The starting design is a 119-residue nanobody set against a DUF6898 domain-containing protein from Alphaproteobacteria, with its CDR2 and CDR3 loops lying across the target's strands. All structures and binding effects here come from computation, and none has been measured.

Target sequence: MRRHKDVHLHEVLFEFRRVGNAVKVCAIDPVTRLEITMVAPISADREAMIRLAKRKLSYVINKKMKEKMAPE

Starting nanobody: QLQLVESGGGLVQPGGSLRLSCEASGFTFTDLHFGWYRQAPGKQRELVAFITTLGATYYADSVKGRFTISRDNAKNTVYLQMNSLRPEDTAIYYCAAERYYSPDSRLYWGKGTPVTVSS

Residues are numbered sequentially along each chain, not by an antibody scheme. The binder's L47, F50, A56 and Y58 cover a hydrophobic patch made of target L13, I28, P30 and V31. Next to it, binder T52, T53 and L54 gather around target E15, and the latter two also reach R17. In CDR3, Y100 rests on target R17 and C26, while E98 and L107 meet target R33.

Were the binder to take on Y100->A, the predicted result would be better binding. This CDR3 tyrosine lies against target R17 and C26, whereas alanine only grazes E35. The neighbouring binder Y101 gains a hydrogen bond to target E15, so removing the ring may let the loop settle more favorably. This mutant becomes the working design.

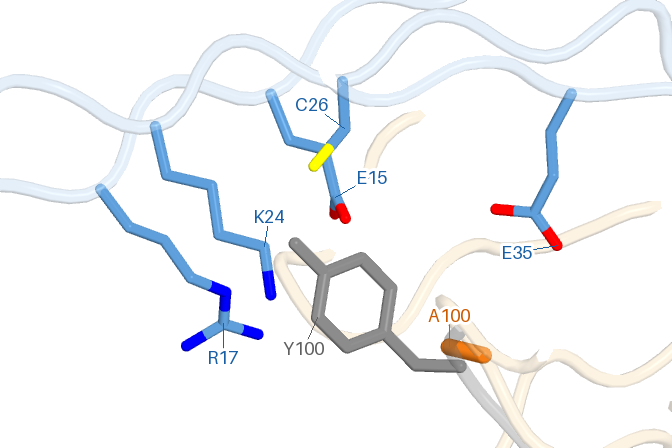
Y100->A near target R17, C26 and E35, with the old side chain gray, the new one orange and target residues blue. In every panel, a dashed line is a polar contact in that particular model; the text follows the consensus of the predictions, so the two can differ.

T53->V is expected to weaken the complex. In CDR2, the threonine hydrogen-bonds to target E15 and R17. Valine has nearly the same shape but no hydroxyl, and manages only a backbone hydrogen bond to E15. That suggests the hydroxyl matters, and T53 stays.

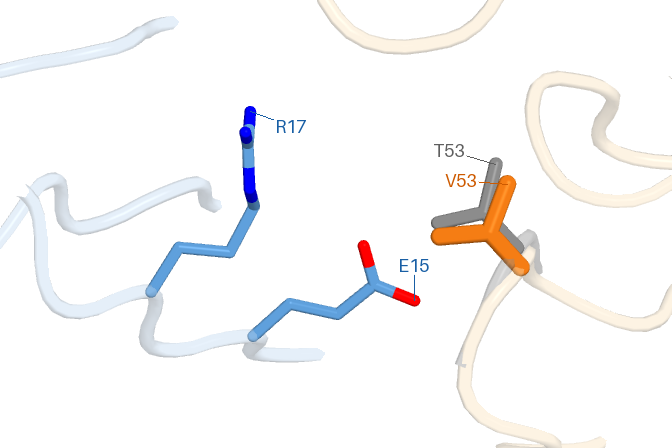
T53->V beside target E15 and R17.

Bearing Y101->R and S105->K, the binder is predicted to hold the target more strongly. Arginine turns the tyrosine's hydrogen bond to target E15 into a salt bridge and packs against R17 despite their shared charge, while keeping the contacts with C26 and E35. Binder S105 has no steady partner, but K105 bonds to target R33 through its backbone. Either CDR3 mutation could be responsible, and both are carried forward.

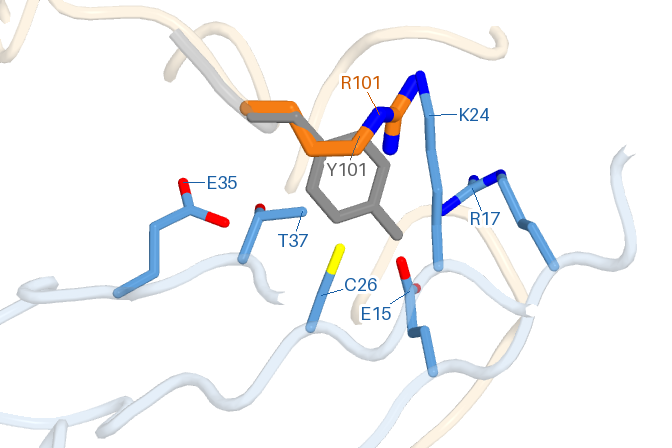
Y101->R among target E15, R17, C26 and E35.

The T53->D mutant is expected to bind more weakly than the working design. The hydrogen bonds to target E15 and R17 disappear, and aspartate puts a negative charge beside E15, probably adding repulsion to the loss. The mutation is dropped.

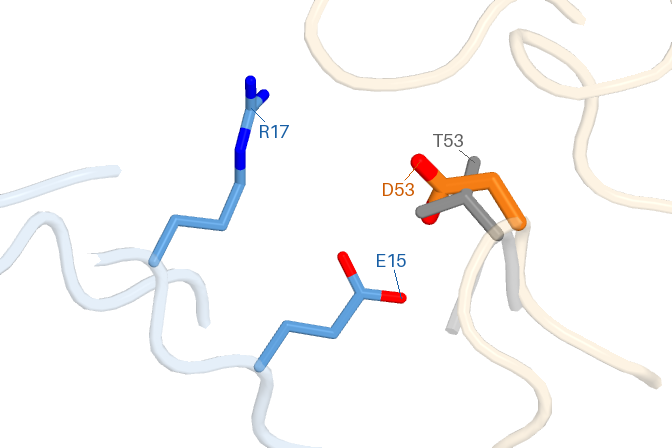
T53->D with target E15 and R17.

When F50->I is applied, modelled binding stays about the same. Phenylalanine spans target L13, I28 and P30, while the smaller isoleucine reaches only P30, and binder L47, A56 and Y58 also lose some packing. The contacts do not explain why this costs so little. The working design keeps F50.

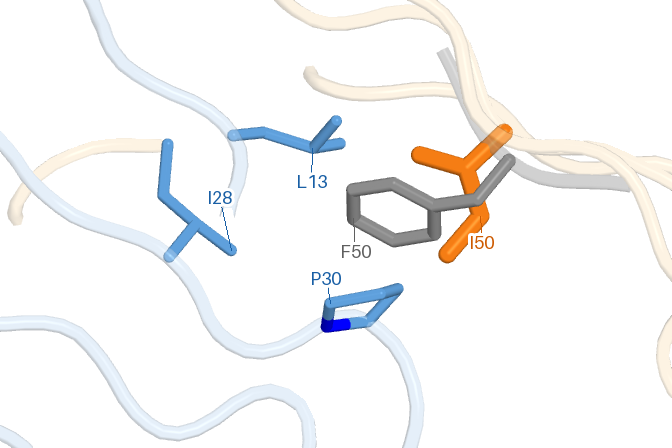
F50->I over target L13, I28 and P30.

With L54->D introduced, predicted affinity falls. This CDR2 leucine lies against target E15 and R17 and bonds to E15 through its backbone. Aspartate loses that bond and the R17 contact, and its charge probably suits the nearby glutamate poorly. L54 stays.

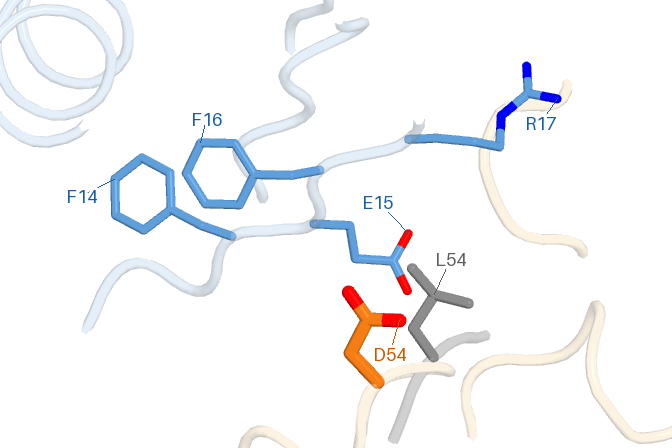
L54->D along the target strand from F14 to R17.

Were the binder to take on F50->Y, we would expect essentially no change in binding. Tyrosine covers target L13, I28 and P30 just as phenylalanine does. Around target E35, binder H33 gains a hydrogen bond and the like charge of binder E98 is no longer close, yet neither brings a clear benefit. F50 is retained.

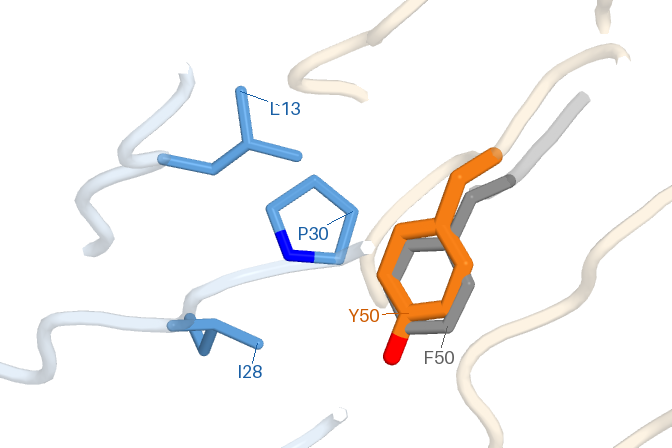
F50->Y against target L13, I28 and P30.

Together, T53->W and K105->D are expected to weaken the complex greatly. The mutant cannot be placed reliably on the target, so there are no new contacts to read. Tryptophan may be too bulky for the spot where threonine bonds to target E15 and R17, but the charge reversal at binder position 105 could also contribute. Neither is kept.

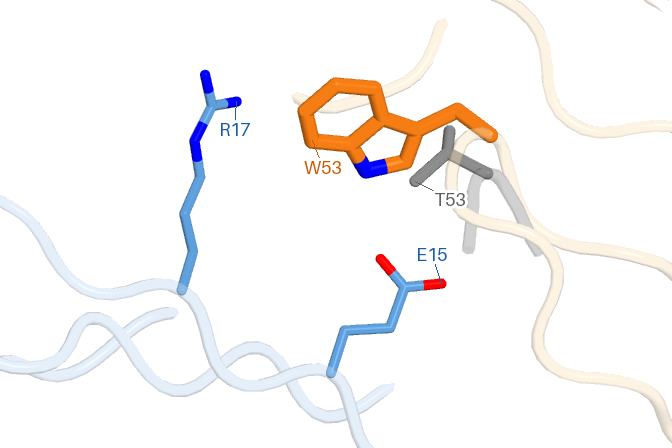
T53->W near target E15 and R17.

Bearing L54->K and A56->L, the binder is predicted to bind less strongly. Lysine keeps the contacts with target E15 but loses leucine's packing against R17, perhaps because both are positive. Binder L56 extends alanine's contact with target L13 to F14 and E15. Even with that wider footprint the pair is set aside, and its two effects cannot be separated.

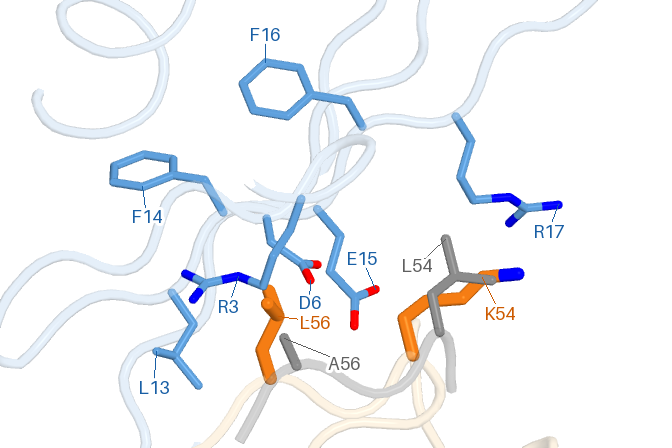
L54->K and A56->L along target L13 through R17.

The mutant with R101->G and K105->G is expected to bind more weakly than the working design. The backbone hydrogen bonds to target E35 and R33 survive, and binder H33 gains a bond to E35. Gone are arginine's salt bridge to target E15 and its packing against R17 and C26. Those losses, or a floppier CDR3, could explain the result. R101 and K105 stay.

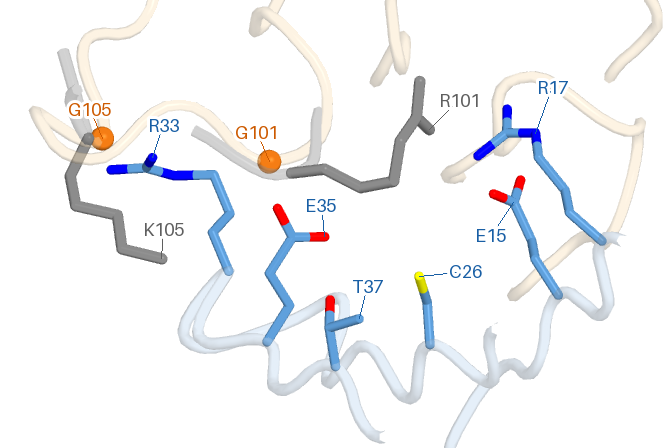
R101->G and K105->G near target E15, R17, C26, R33 and E35.

When L54->S is applied, modelled binding weakens. Serine keeps the backbone bond to target E15 and adds another hydrogen bond to it, but neither this position nor binder R101 now packs against target R17. Leucine's nonpolar bulk seems worth more than the extra bond, and it remains.

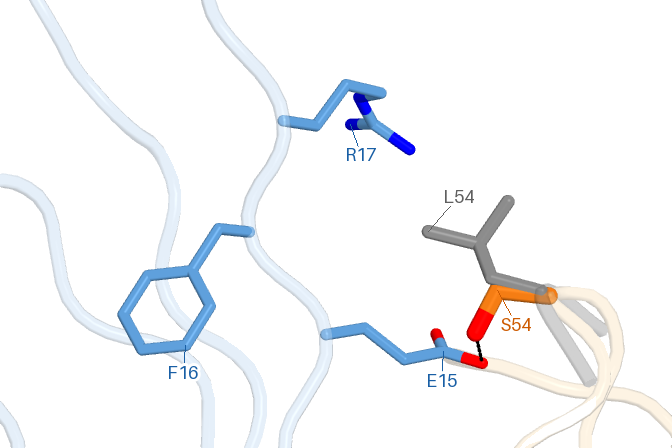
L54->S beside target E15, F16 and R17.

With T57->Q introduced, computed affinity holds roughly steady. This CDR2 threonine only brushes target L13, and glutamine does little more at E11 and L13. Binder K64 loses its salt bridge to target E11 at no evident cost. The working design keeps T57.

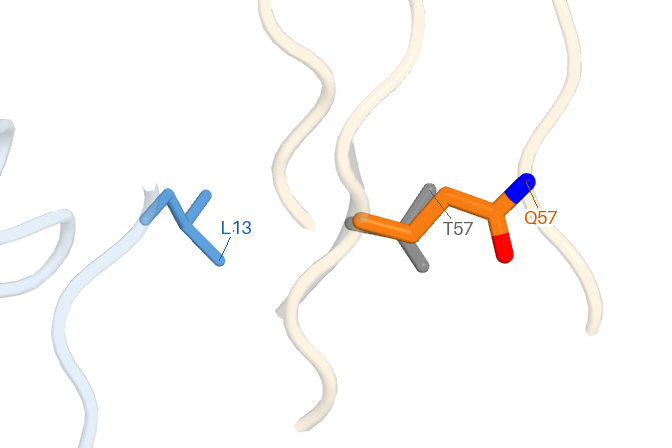
T57->Q near target L13.

Were the binder to take on Y58->I, the predicted result would be a large loss of binding. The CDR2 tyrosine stretches across target E11, L13, P30 and V31, and with isoleucine no trustworthy bound arrangement emerges. A short, branched side chain apparently cannot stand in for the broad ring, so Y58 stays.

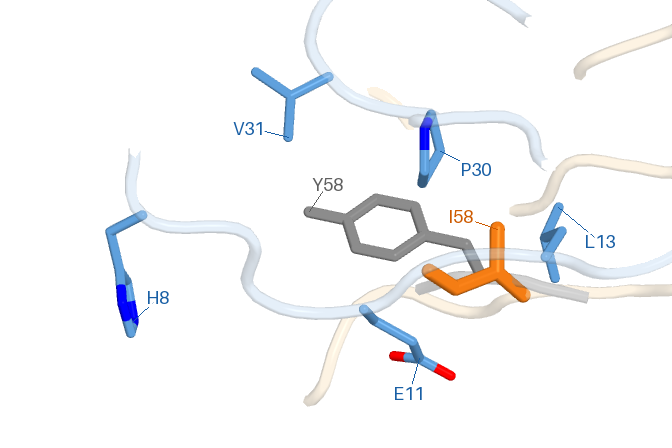
Y58->I among target E11, L13, P30 and V31.

The pair E98->D and L107->Q is expected to strengthen the complex. The shorter aspartate keeps the salt bridge to target R33 without sitting close to the negative E35. Glutamine lies against R33 as leucine does and adds a hydrogen bond. Either change might outweigh the contacts that binder Y58, R101 and K105 lose with target V31, R17 and R33, respectively. Both join the working design.

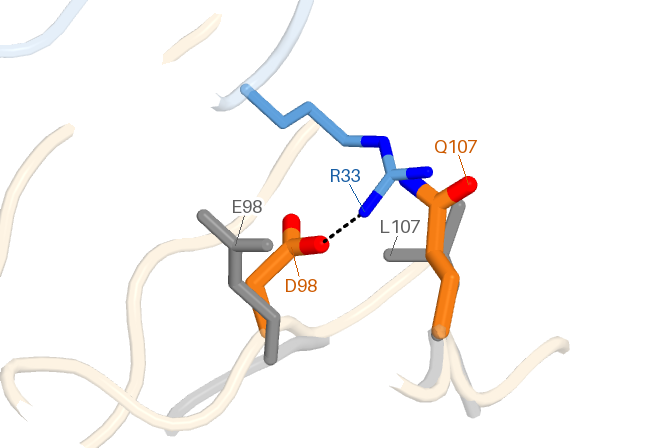
E98->D and L107->Q around target R33.

Bearing T52->Y and L54->R, the binder is predicted to grip the target less tightly. Tyrosine reaches further, to target C26, I28 and E35, but gives up threonine's hydrogen bond to E15. Arginine loses leucine's backbone bond to E15 and brings a positive charge near target R17, which also loses its bond to binder T53. Disruption of this network is a plausible cause, though neither mutation can be blamed alone. Both are dropped.

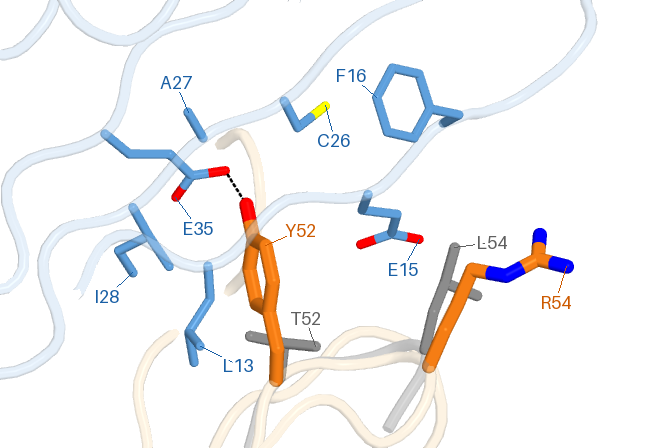
T52->Y and L54->R near target L13, E15, C26, I28 and E35.

The D98->V mutant is expected to bind more strongly than the working design. Valine gives up the salt bridge to target R33 but still packs against it. Binder K105 now rests on target R33 and E35, and binder R101 regains target R17, although it, F50 and A56 each shed some other packing. CDR3 may seat itself better, but the contacts offer no clean explanation. V98 is kept.

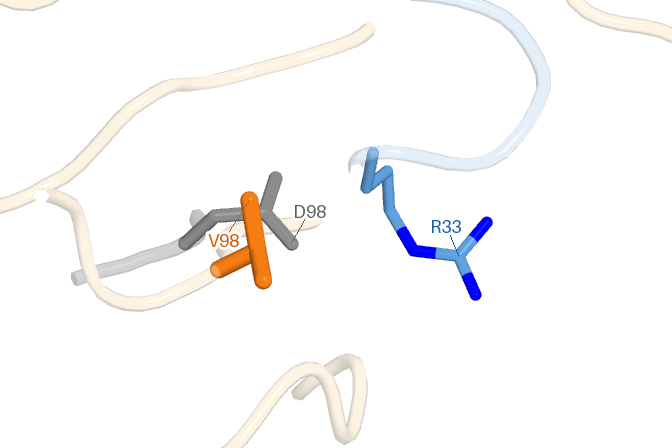
D98->V beside target R33.

That mutant is the best of the series, and is predicted to bind far better than the start, with a confidently modelled interface. Relative to the start, it carries E98->V, Y100->A, Y101->R, S105->K and L107->Q, all in CDR3.

Final nanobody: QLQLVESGGGLVQPGGSLRLSCEASGFTFTDLHFGWYRQAPGKQRELVAFITTLGATYYADSVKGRFTISRDNAKNTVYLQMNSLRPEDTAIYYCAAVRARSPDKRQYWGKGTPVTVSS

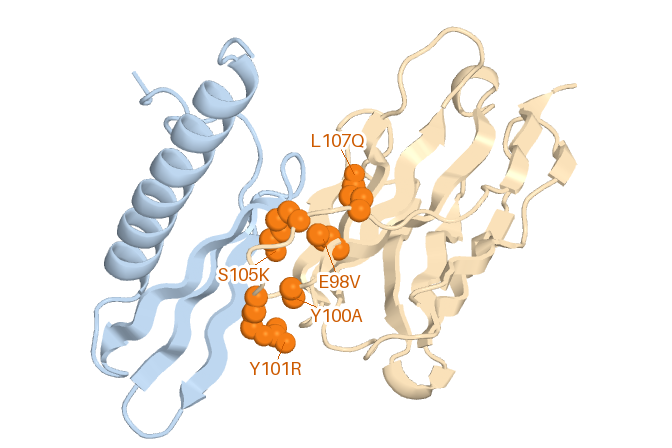
The whole final complex, with the target pale blue, the binder pale orange and side chains that differ from the start as orange spheres.

Against this target, the predictions favor a CDR2 that holds target E15 and R17 with small hydroxyl side chains at binder positions 52 and 53 and a leucine at 54. They favor a tyrosine at binder position 58, over target L13 and P30. Binder position 50 is more forgiving, accepting isoleucine or tyrosine, and 57 tolerates glutamine.

In CDR3, they favor a small residue at 100, with valine at 98 and glutamine at 107 against target R33, and long, positive side chains at 101 and 105. The evidence for 101, 105 and 107 comes only from paired mutations. In the final model, binder R101 lies against target R17, its earlier salt bridge to E15 no longer evident, while target E35 takes a salt bridge from binder K105 and a hydrogen bond from binder H33.

The predictions argue against acidic residues at binder positions 53 and 54, losing the hydroxyl at 53, shrinking 54 to serine and trading the ring at 58 for isoleucine. They also disfavor paired glycines at 101 and 105, and the combinations tried with a bulky aromatic at 52 or 53 or a positive charge at 54.